# A minibinder against a phage tail assembly chaperone

The binder covers a mostly helical surface of a phage tail assembly chaperone protein (E, or 41 or 14). Aromatic and aliphatic side chains mix there with polar and charged ones, and a short loop and one strand residue complete the site.

Target sequence: MAFRLSKTRTFTATVHVGEESFVATFRALPDAQLSEFDAPGAETQKSFLRRVIAGLDGLLDDQDLPLGFSRELLEDLLDYSDLRVAMLGAYHTGFYRAKAGN

Starting binder, 91 residues: MELDGVEALMWLAFAPGDPEAVEAARRRIREVVREEAGDDPPSPEEVDRIVDRHVRRVQEHARANPESFTPSAGRRLAGELLDELRALARR

A model of the two together, with the target as the first chain:
């Protein structure tokens, strides 16, 4: 199969938050674009995660019904610093696992 | 020299919970150190001790300063760890 240079590559990774978890689908950014997001701060973390998150699965509402992915749901998650850090970690370790052939 | 396993381990310090990735990263780190050391490699226990110290330091810092963690933070922290491991390998 030929590799398409223009195709956005995706991968999934489990986001662990304490004893709970959910699955995120991420767009893999080229290494050159990562420097855009190196300034510290919540807004930079949010901007990176907005860029790379393409899907969220395994989230439940307060009645234990599945929440479908939406940009509104993502924005709700991004308000919590522990969730931002967990999603950042999942992006980079998931990218390593896909690259290494796990 | 590829540092992917070292970088992955530093990122796992932010959000641990993937034991297969942790083990793969540790295995890669021991391999890198053995390649650098040649005929007299440090023990796996000595390597693990240095790695564990750095991981604990990263986790403590992330807990206290969550908004300081950016996409390149793992690479920077991996470079620091690798410098220490190279010094160990060359002793």
């Amino acid at each position: 199969m030929a590799f398409r240079l223009s195709k956005t590559r995706t991968f999934t990774a489990t986001v662990h938050v304490g004893e709970e978890s959910f699955v995120a689908t991420f767009r893999a950014l080229p290494d050159a674009q990562l420097s855009e997001f190196d300034a510290p701060g919540a807004e930079t973390q949010k901007s990176f995660l907005r860029r790379v998150i393409a899907g969220l699965d395994g989230l439940l509402d307060d009645q234990d019904l599945p929440l479908g992915f939406s940009r509104e749901l993502l924005e709700d998650l991004l308000d919590y610093s522990d969730l931002r850090v967990a999603m950042l970690g999942a992006y980079h370790t998931g990218f390593y696992r896909a690259k290494a052939g796990n | 020299m590829e540092l992917d396993g070292v970088e992955a381990l530093m990122w796992l310090a932010f959000a641990p919970g993937d034991p297969e990735a942790v083990e793969a990263a540790r295995r890669r780190i021991r391999e890198v150190v053995r390649e650098e050391a040649g005929d007299d490699p440090p023990s796996p226990e000595e390597v693990d001790r240095i790695v564990d110290r750095h991981v604990r330091r990263v986790q403590e810092h992330a807990r206290a300063n969550p908004e300081s963690f950016t996409p390149s933070a793992g690479r920077r922290l991996a470079g620091e760890l690798l410098d220490e491991l190279r010094a160990l390998a060359r002793r």

Binder helix 1 lies along the target helix bearing L88, H92 and Y96, and the loop after it reaches target H16 and R97. A later binder loop runs past target G41 and Q45 into binder helix 4. Every replacement is made in the binder, and each mutant is built from and compared with the reference, the best design so far. All structures and binding outcomes are computed predictions, with no measurements behind them.

## Helix 1 and the contact loops

L12I+F69E is expected to be a much weaker binder. In the reference, L12 rests against target T93, and the backbone of F69 hydrogen-bonds to target Q45. The mutant cannot be placed reliably on the target. Isoleucine's branching is less suited to a helix, and glutamate brings charge near target V85 and L88, so either could be responsible.

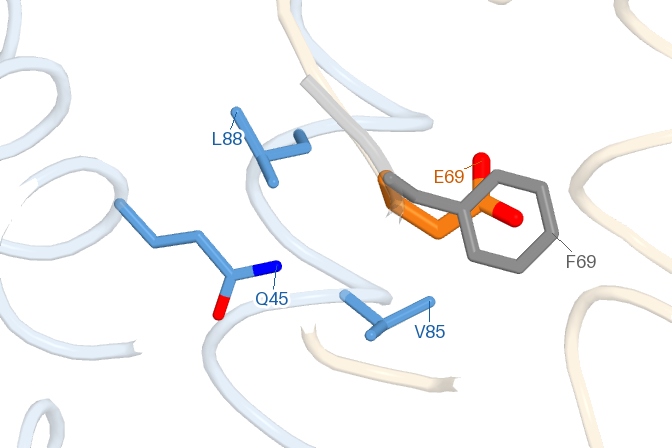
F69E with target Q45, V85 and L88; close-ups show the old side chain in gray, the new one in orange and target residues in blue. In every panel, a dashed line is a polar contact in that particular model; the description keeps to bonds found in a majority of the models.

With W11D, predicted binding is greatly reduced. The tryptophan lies across target L88, G89 and H92, where glycine's lack of a side chain leaves room for a broad ring. Short, charged aspartate cannot cover that surface, which probably explains why no dependable pose emerges.

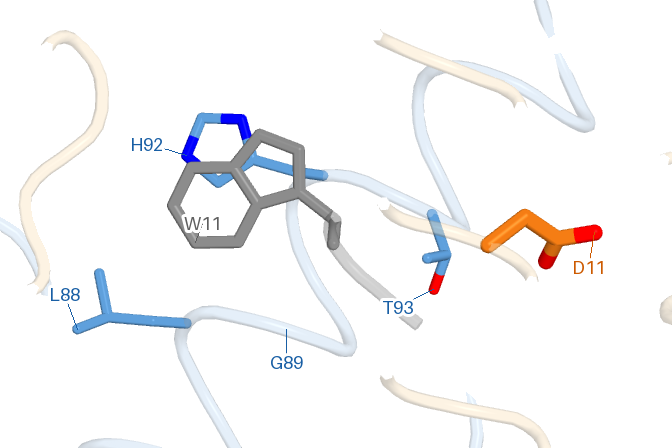
W11D, laid onto the reference pose, with target L88, G89, H92 and T93.

D18K+R75Q underperforms in silico, and its placement is uncertain. Binder D18 forms a salt bridge with target R97, whereas binder R75 has no consistent partner. Lysine would turn that attraction into repulsion, making D18K the likelier cause, although the pair is not separated.

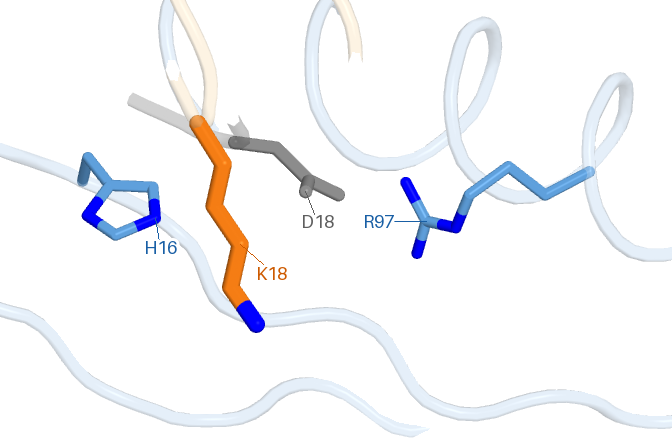
D18K with target H16 and R97.

Predicted binding falls sharply for P66M+F69G. The backbones of both original residues hydrogen-bond to target Q45, and P66 also sits against target S81. The mutant has no well-defined pose. Losing a proline and adding a glycine may each loosen the loop that presents those backbone groups.

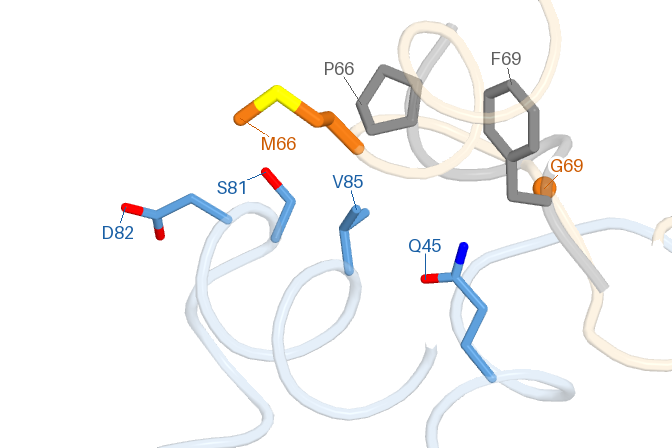
P66M+F69G with target Q45, S81, D82 and V85.

L12F+F69Q is expected to be a weaker binder. F12 keeps leucine's contact with target T93, but Q69 only grazes target Q45, V85 and L88, and the backbone hydrogen bond is gone. Binder T70 gains contact with target P40. The lost bond points toward position 69, without excluding a cost from the bulkier F12.

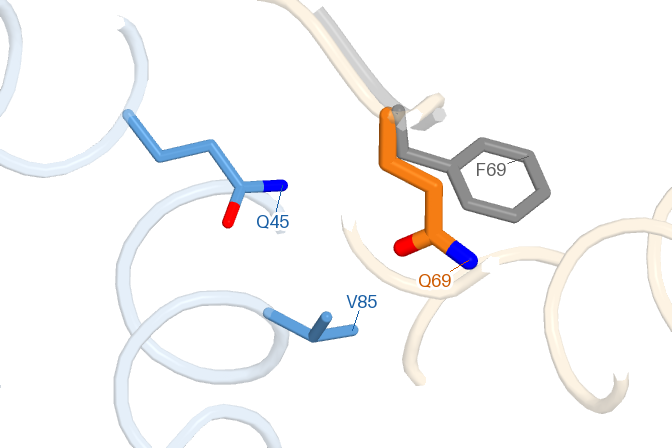
F69Q with target Q45 and V85.

A8S+R75Y reduces predicted binding. Serine gives up alanine's packing against target Y96, while Y75, replacing an arginine with no regular contact, merely brushes target L34. Binder E7 now meets Y96, but binder W11 loses target L88 and G89. Helix 1 appears to sit differently, perhaps because polar serine suits its packed face less well.

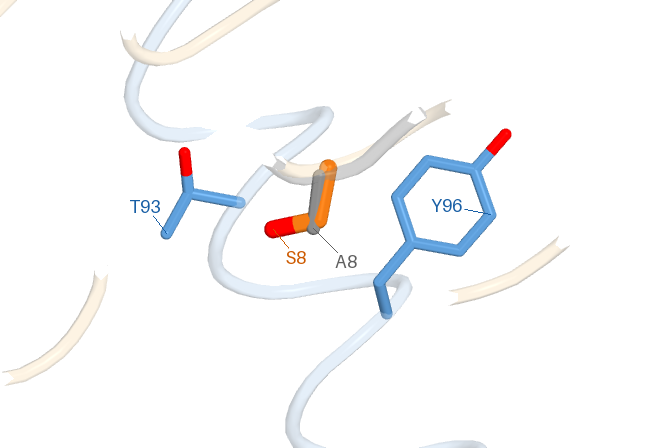
A8S with target T93 and Y96.

## The approach to helix 4

F69N underperforms by a wide margin in silico, with no trustworthy pose. This single replacement shows that the side chain matters even though phenylalanine's hydrogen bond to target Q45 comes from its backbone. A hydrophobic group may help seat the loop near target V85 and L88 in a way that polar asparagine cannot.

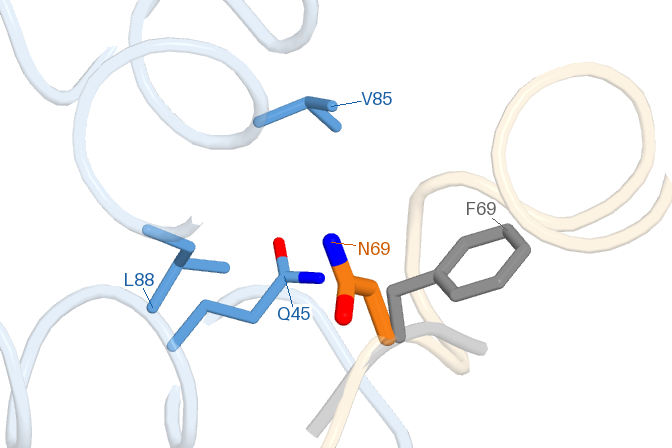
F69N with target Q45, V85 and L88.

For P71D, predicted binding is reduced. At the start of binder helix 4, the proline ring nestles against target L34, F37 and F48. The mutant's position is unresolved, but burying a carboxylate among these nonpolar groups would be costly because it must shed its surrounding water.

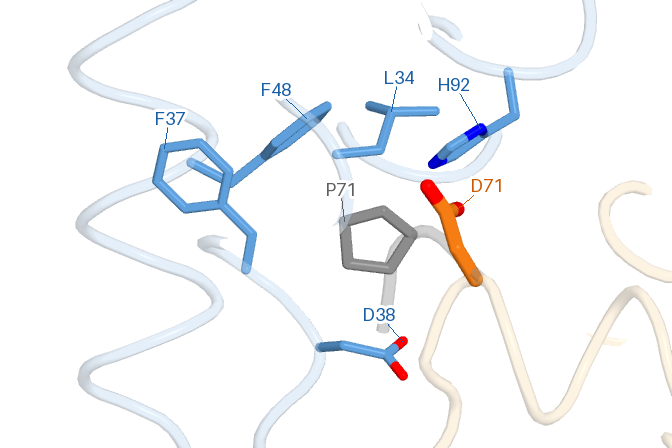
P71D with target L34, F37, D38, F48 and H92.

## Helix 1 and the loop that follows it

G17R is expected to be a weaker binder and yields no reliable pose. The glycine backbone hydrogen-bonds to target H16. Glycine permits close approaches and unusual backbone angles, so arginine may crowd the site or reshape the loop.

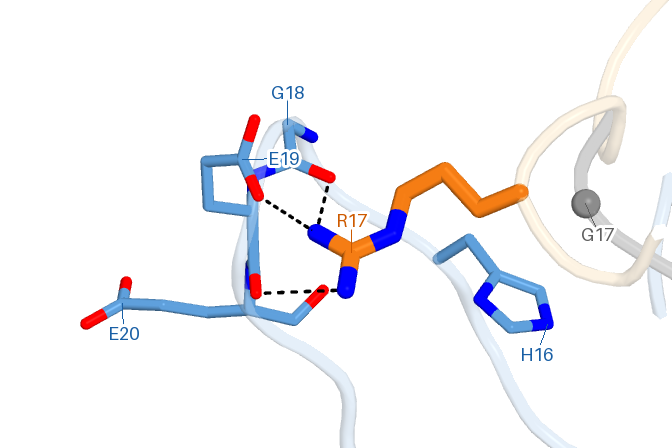
G17R with target H16, G18, E19 and E20.

W11H+P66N brings a large drop in predicted binding, leaving the pose undetermined. Histidine offers a smaller, more polar ring than tryptophan to target L88, G89 and H92. Asparagine lacks the rigidity of the proline that meets target Q45 and S81. Both contact regions change, so their costs cannot be separated.

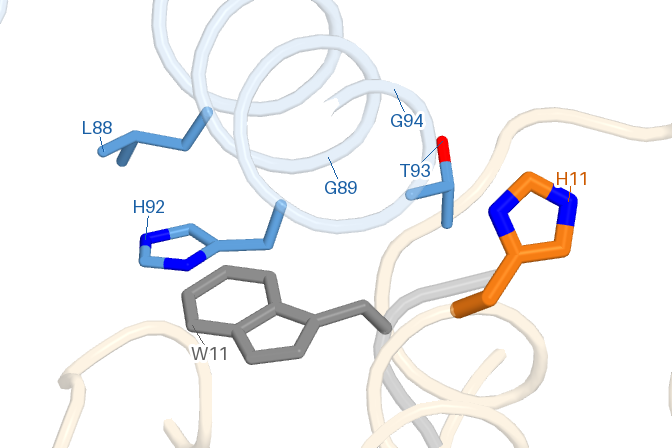
W11H, laid onto the reference pose, with target L88, G89, H92, T93 and G94.

L12E+F14A outperforms the reference in silico. E12 still contacts target T93. A14 scarcely reaches target V85, against which phenylalanine packs, and binder A15 takes up that contact. Farther away, binder T70 moves from target D38 to P40 and T44, and binder S72 loses a hydrogen bond to D38. Removing the bulky ring may let the binder settle differently, though neither replacement is tested alone here. Both pass into the new reference.

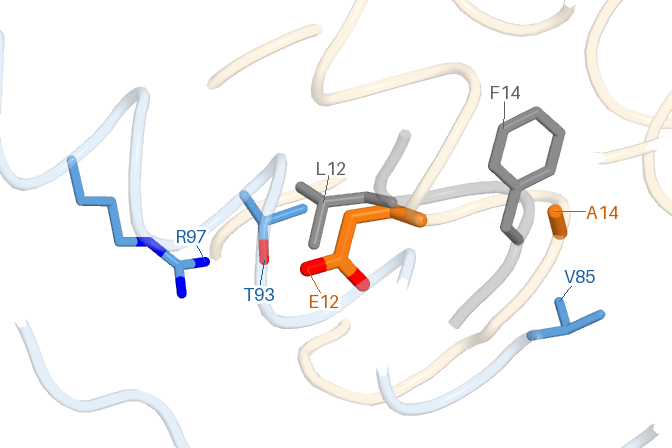
L12E+F14A with target V85, T93 and R97.

## Helix 4 and the loop before it

Predicted binding is improved by F69L+S72P. Leucine remains hydrophobic and preserves the backbone hydrogen bond to target Q45. P72 packs against target F37 and D38, whereas serine contacts D38 and hydrogen-bonds to its backbone. Binder R76 gains a salt bridge with D38, while binder T70 leaves target P40. Proline fits well in a helix's first turn and may steady this one, but the gain belongs to the pair. Both replacements are carried forward.

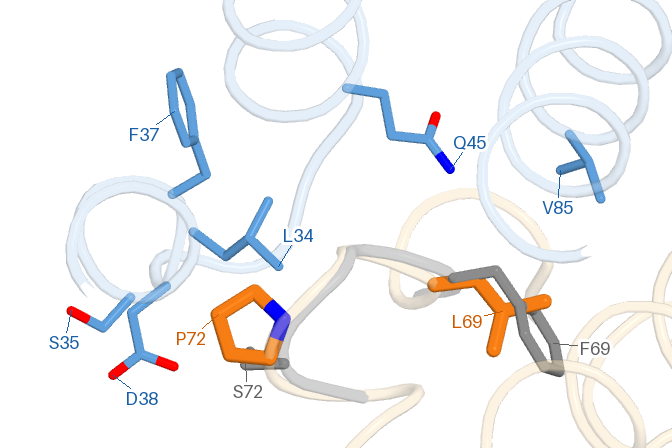
F69L+S72P with target L34, S35, F37, D38, Q45 and V85.

E67A+L69Q is expected to be a far weaker binder, and no convincing pose is found. In the reference, E67 packs against target G41 and A42, makes a backbone-to-backbone hydrogen bond with G41, and forms a salt bridge with target R84. Alanine cannot supply that bridge, and glutamine again puts a polar group at the position that bonds to target Q45. Both may contribute.

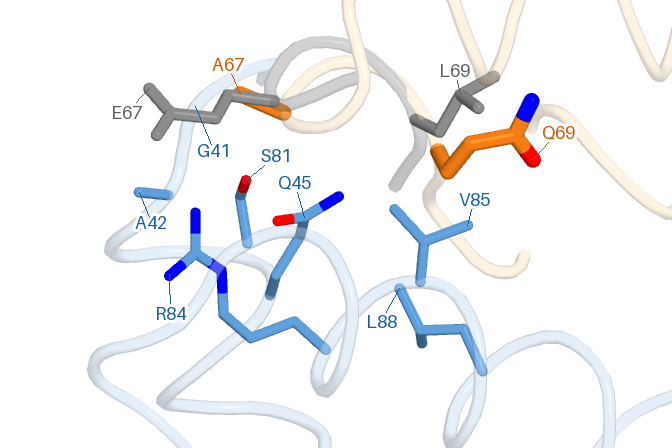
E67A+L69Q with target G41, A42, Q45, S81, R84, V85 and L88.

E67M alone greatly reduces predicted binding. Methionine keeps the backbone hydrogen bond to target G41 and the packing against G41 and A42, but loses the salt bridge with target R84. With the other contacts at this position intact, the comparison strongly suggests that glutamate's negative charge is what matters.

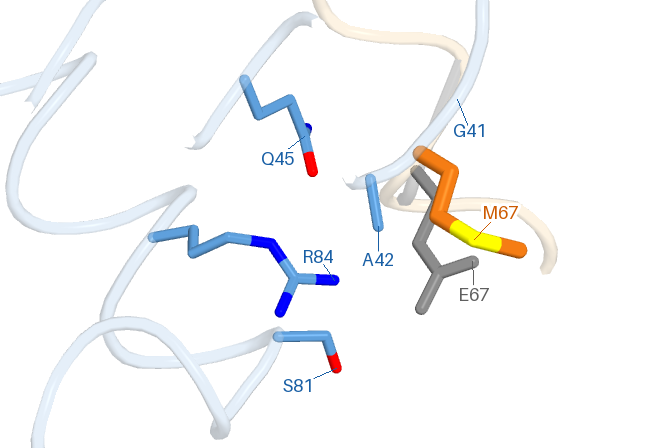
E67M with target G41, A42, Q45, S81 and R84.

## The packed faces of helices 1 and 4

G5D+A8S underperforms in silico. Aspartate loses glycine's marginal contact with target Y96. Alanine at position 8 now packs against target T93 and Y96, and serine retains only T93. Binder L69 gains contact with target V85, evidently without compensating. Both mutants containing A8S lose its Y96 contact and fare worse, which suggests a preference for alanine, although each carries a second replacement.

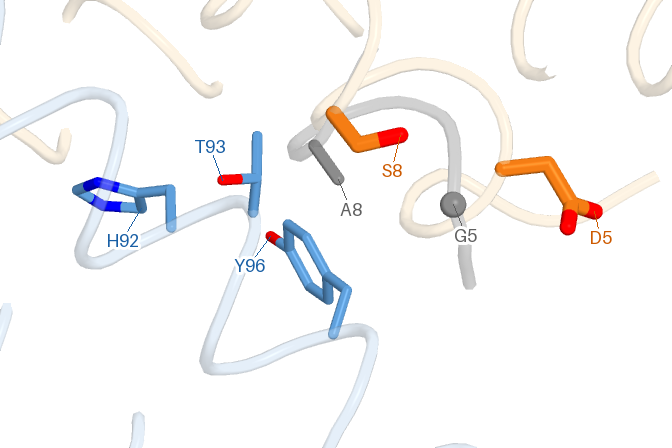
G5D+A8S with target H92, T93 and Y96.

With P71S, predicted binding drops steeply and the pose becomes uncertain. In the current reference, P71 sits against target F48, L88 and H92. Serine is uncharged, so charge alone cannot explain why both it and aspartate fare poorly here. The site more likely favors proline's compact nonpolar ring and constrained backbone.

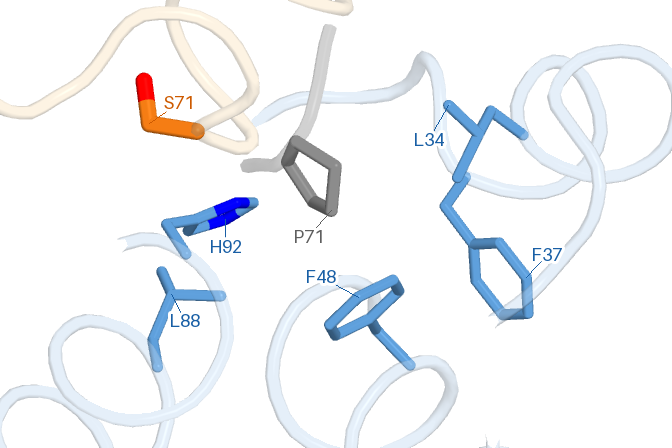
P71S with target L34, F37, F48, L88 and H92.

E12L is expected to be a stronger binder. By this stage glutamate makes only glancing contact with target T93. Leucine restores the packing, plausibly against threonine's methyl group, and binder L69 gains contact with target V85. The result suggests that the earlier gain from L12E+F14A came from F14A, although the background has since changed. This mutant becomes the reference.

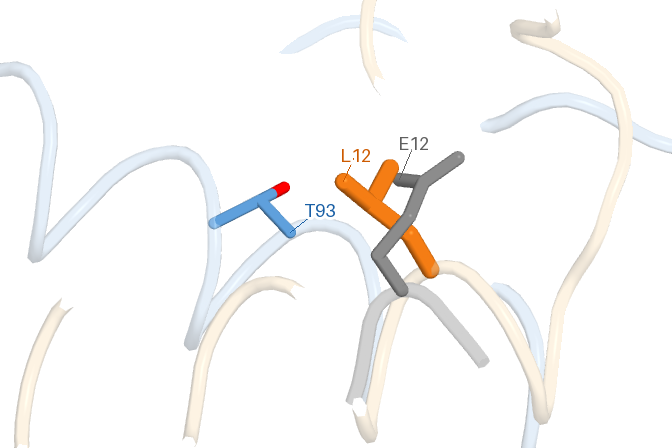
E12L with target T93.

L69F+T70D underperforms markedly in silico. F69 keeps the backbone hydrogen bond to target Q45 but loses leucine's packing against target V85. D70 trades threonine's contact with target T44 for contact with P40 and a hydrogen bond to the G41 backbone. Binder R75 gains a salt bridge with target D38, yet binder E67 loses its bond and packing with G41, and binder D4 no longer packs against target Y96. Aspartate may compete with E67 for G41, but the returning phenylalanine could also displace the loop.

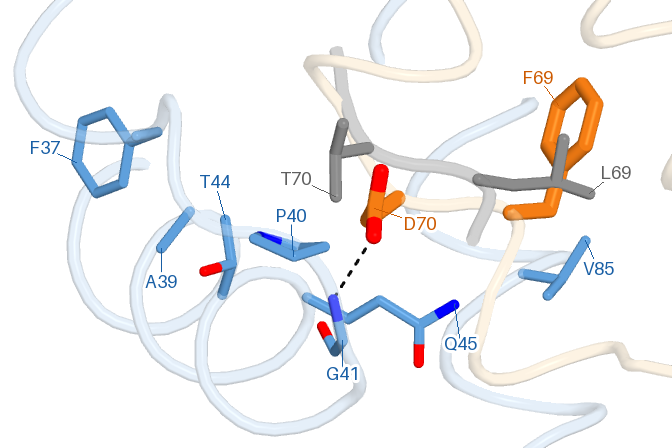
L69F+T70D with target F37, A39, P40, G41, T44, Q45 and V85.

## The interface as a whole

The best design overall is the reference obtained with E12L, which differs from the start by F14A+F69L+S72P. It is expected to be a much stronger binder than the starting design, and its interface is predicted with confidence.

Final sequence: MELDGVEALMWLAAAPGDPEAVEAARRRIREVVREEAGDDPPSPEEVDRIVDRHVRRVQEHARANPESLTPPAGRRLAGELLDELRALARR

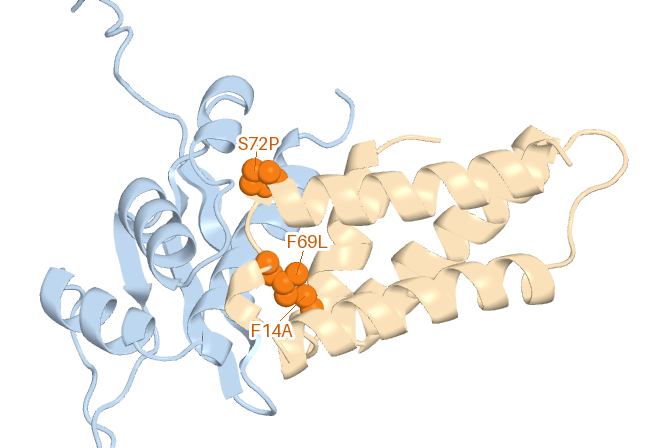
The final complex, with the target in pale blue, the binder in pale orange and side chains that differ from the start as orange spheres.

Along binder helix 1, the predictions favor the broad ring of W11 over target L88, G89 and H92, with leucine at 12 against target T93. Small alanines at 8 and 14 also appear preferable, though neither is isolated. In the following loop, glycine at 17 is favored beside target H16, and probably an acid at 18 opposite target R97.

In the later loop, the predictions favor glutamate at 67 for target R84 and a hydrophobic residue at 69, with leucine reaching target V85. Binder P66 and L69 present their backbones to target Q45, and T70 rests on target T44. At helix 4, proline is preferred at 71 against target F37, F48, L88 and H92. Binder P72, introduced together with L69, covers target F37 and D38, and binder R76 pairs with D38.

The predictions argue against polar or charged side chains at binder positions 11, 69 and 71, arginine at 17, and removing the charge at 67. They also caution against gaining new polar contacts at the expense of those that already position the loop.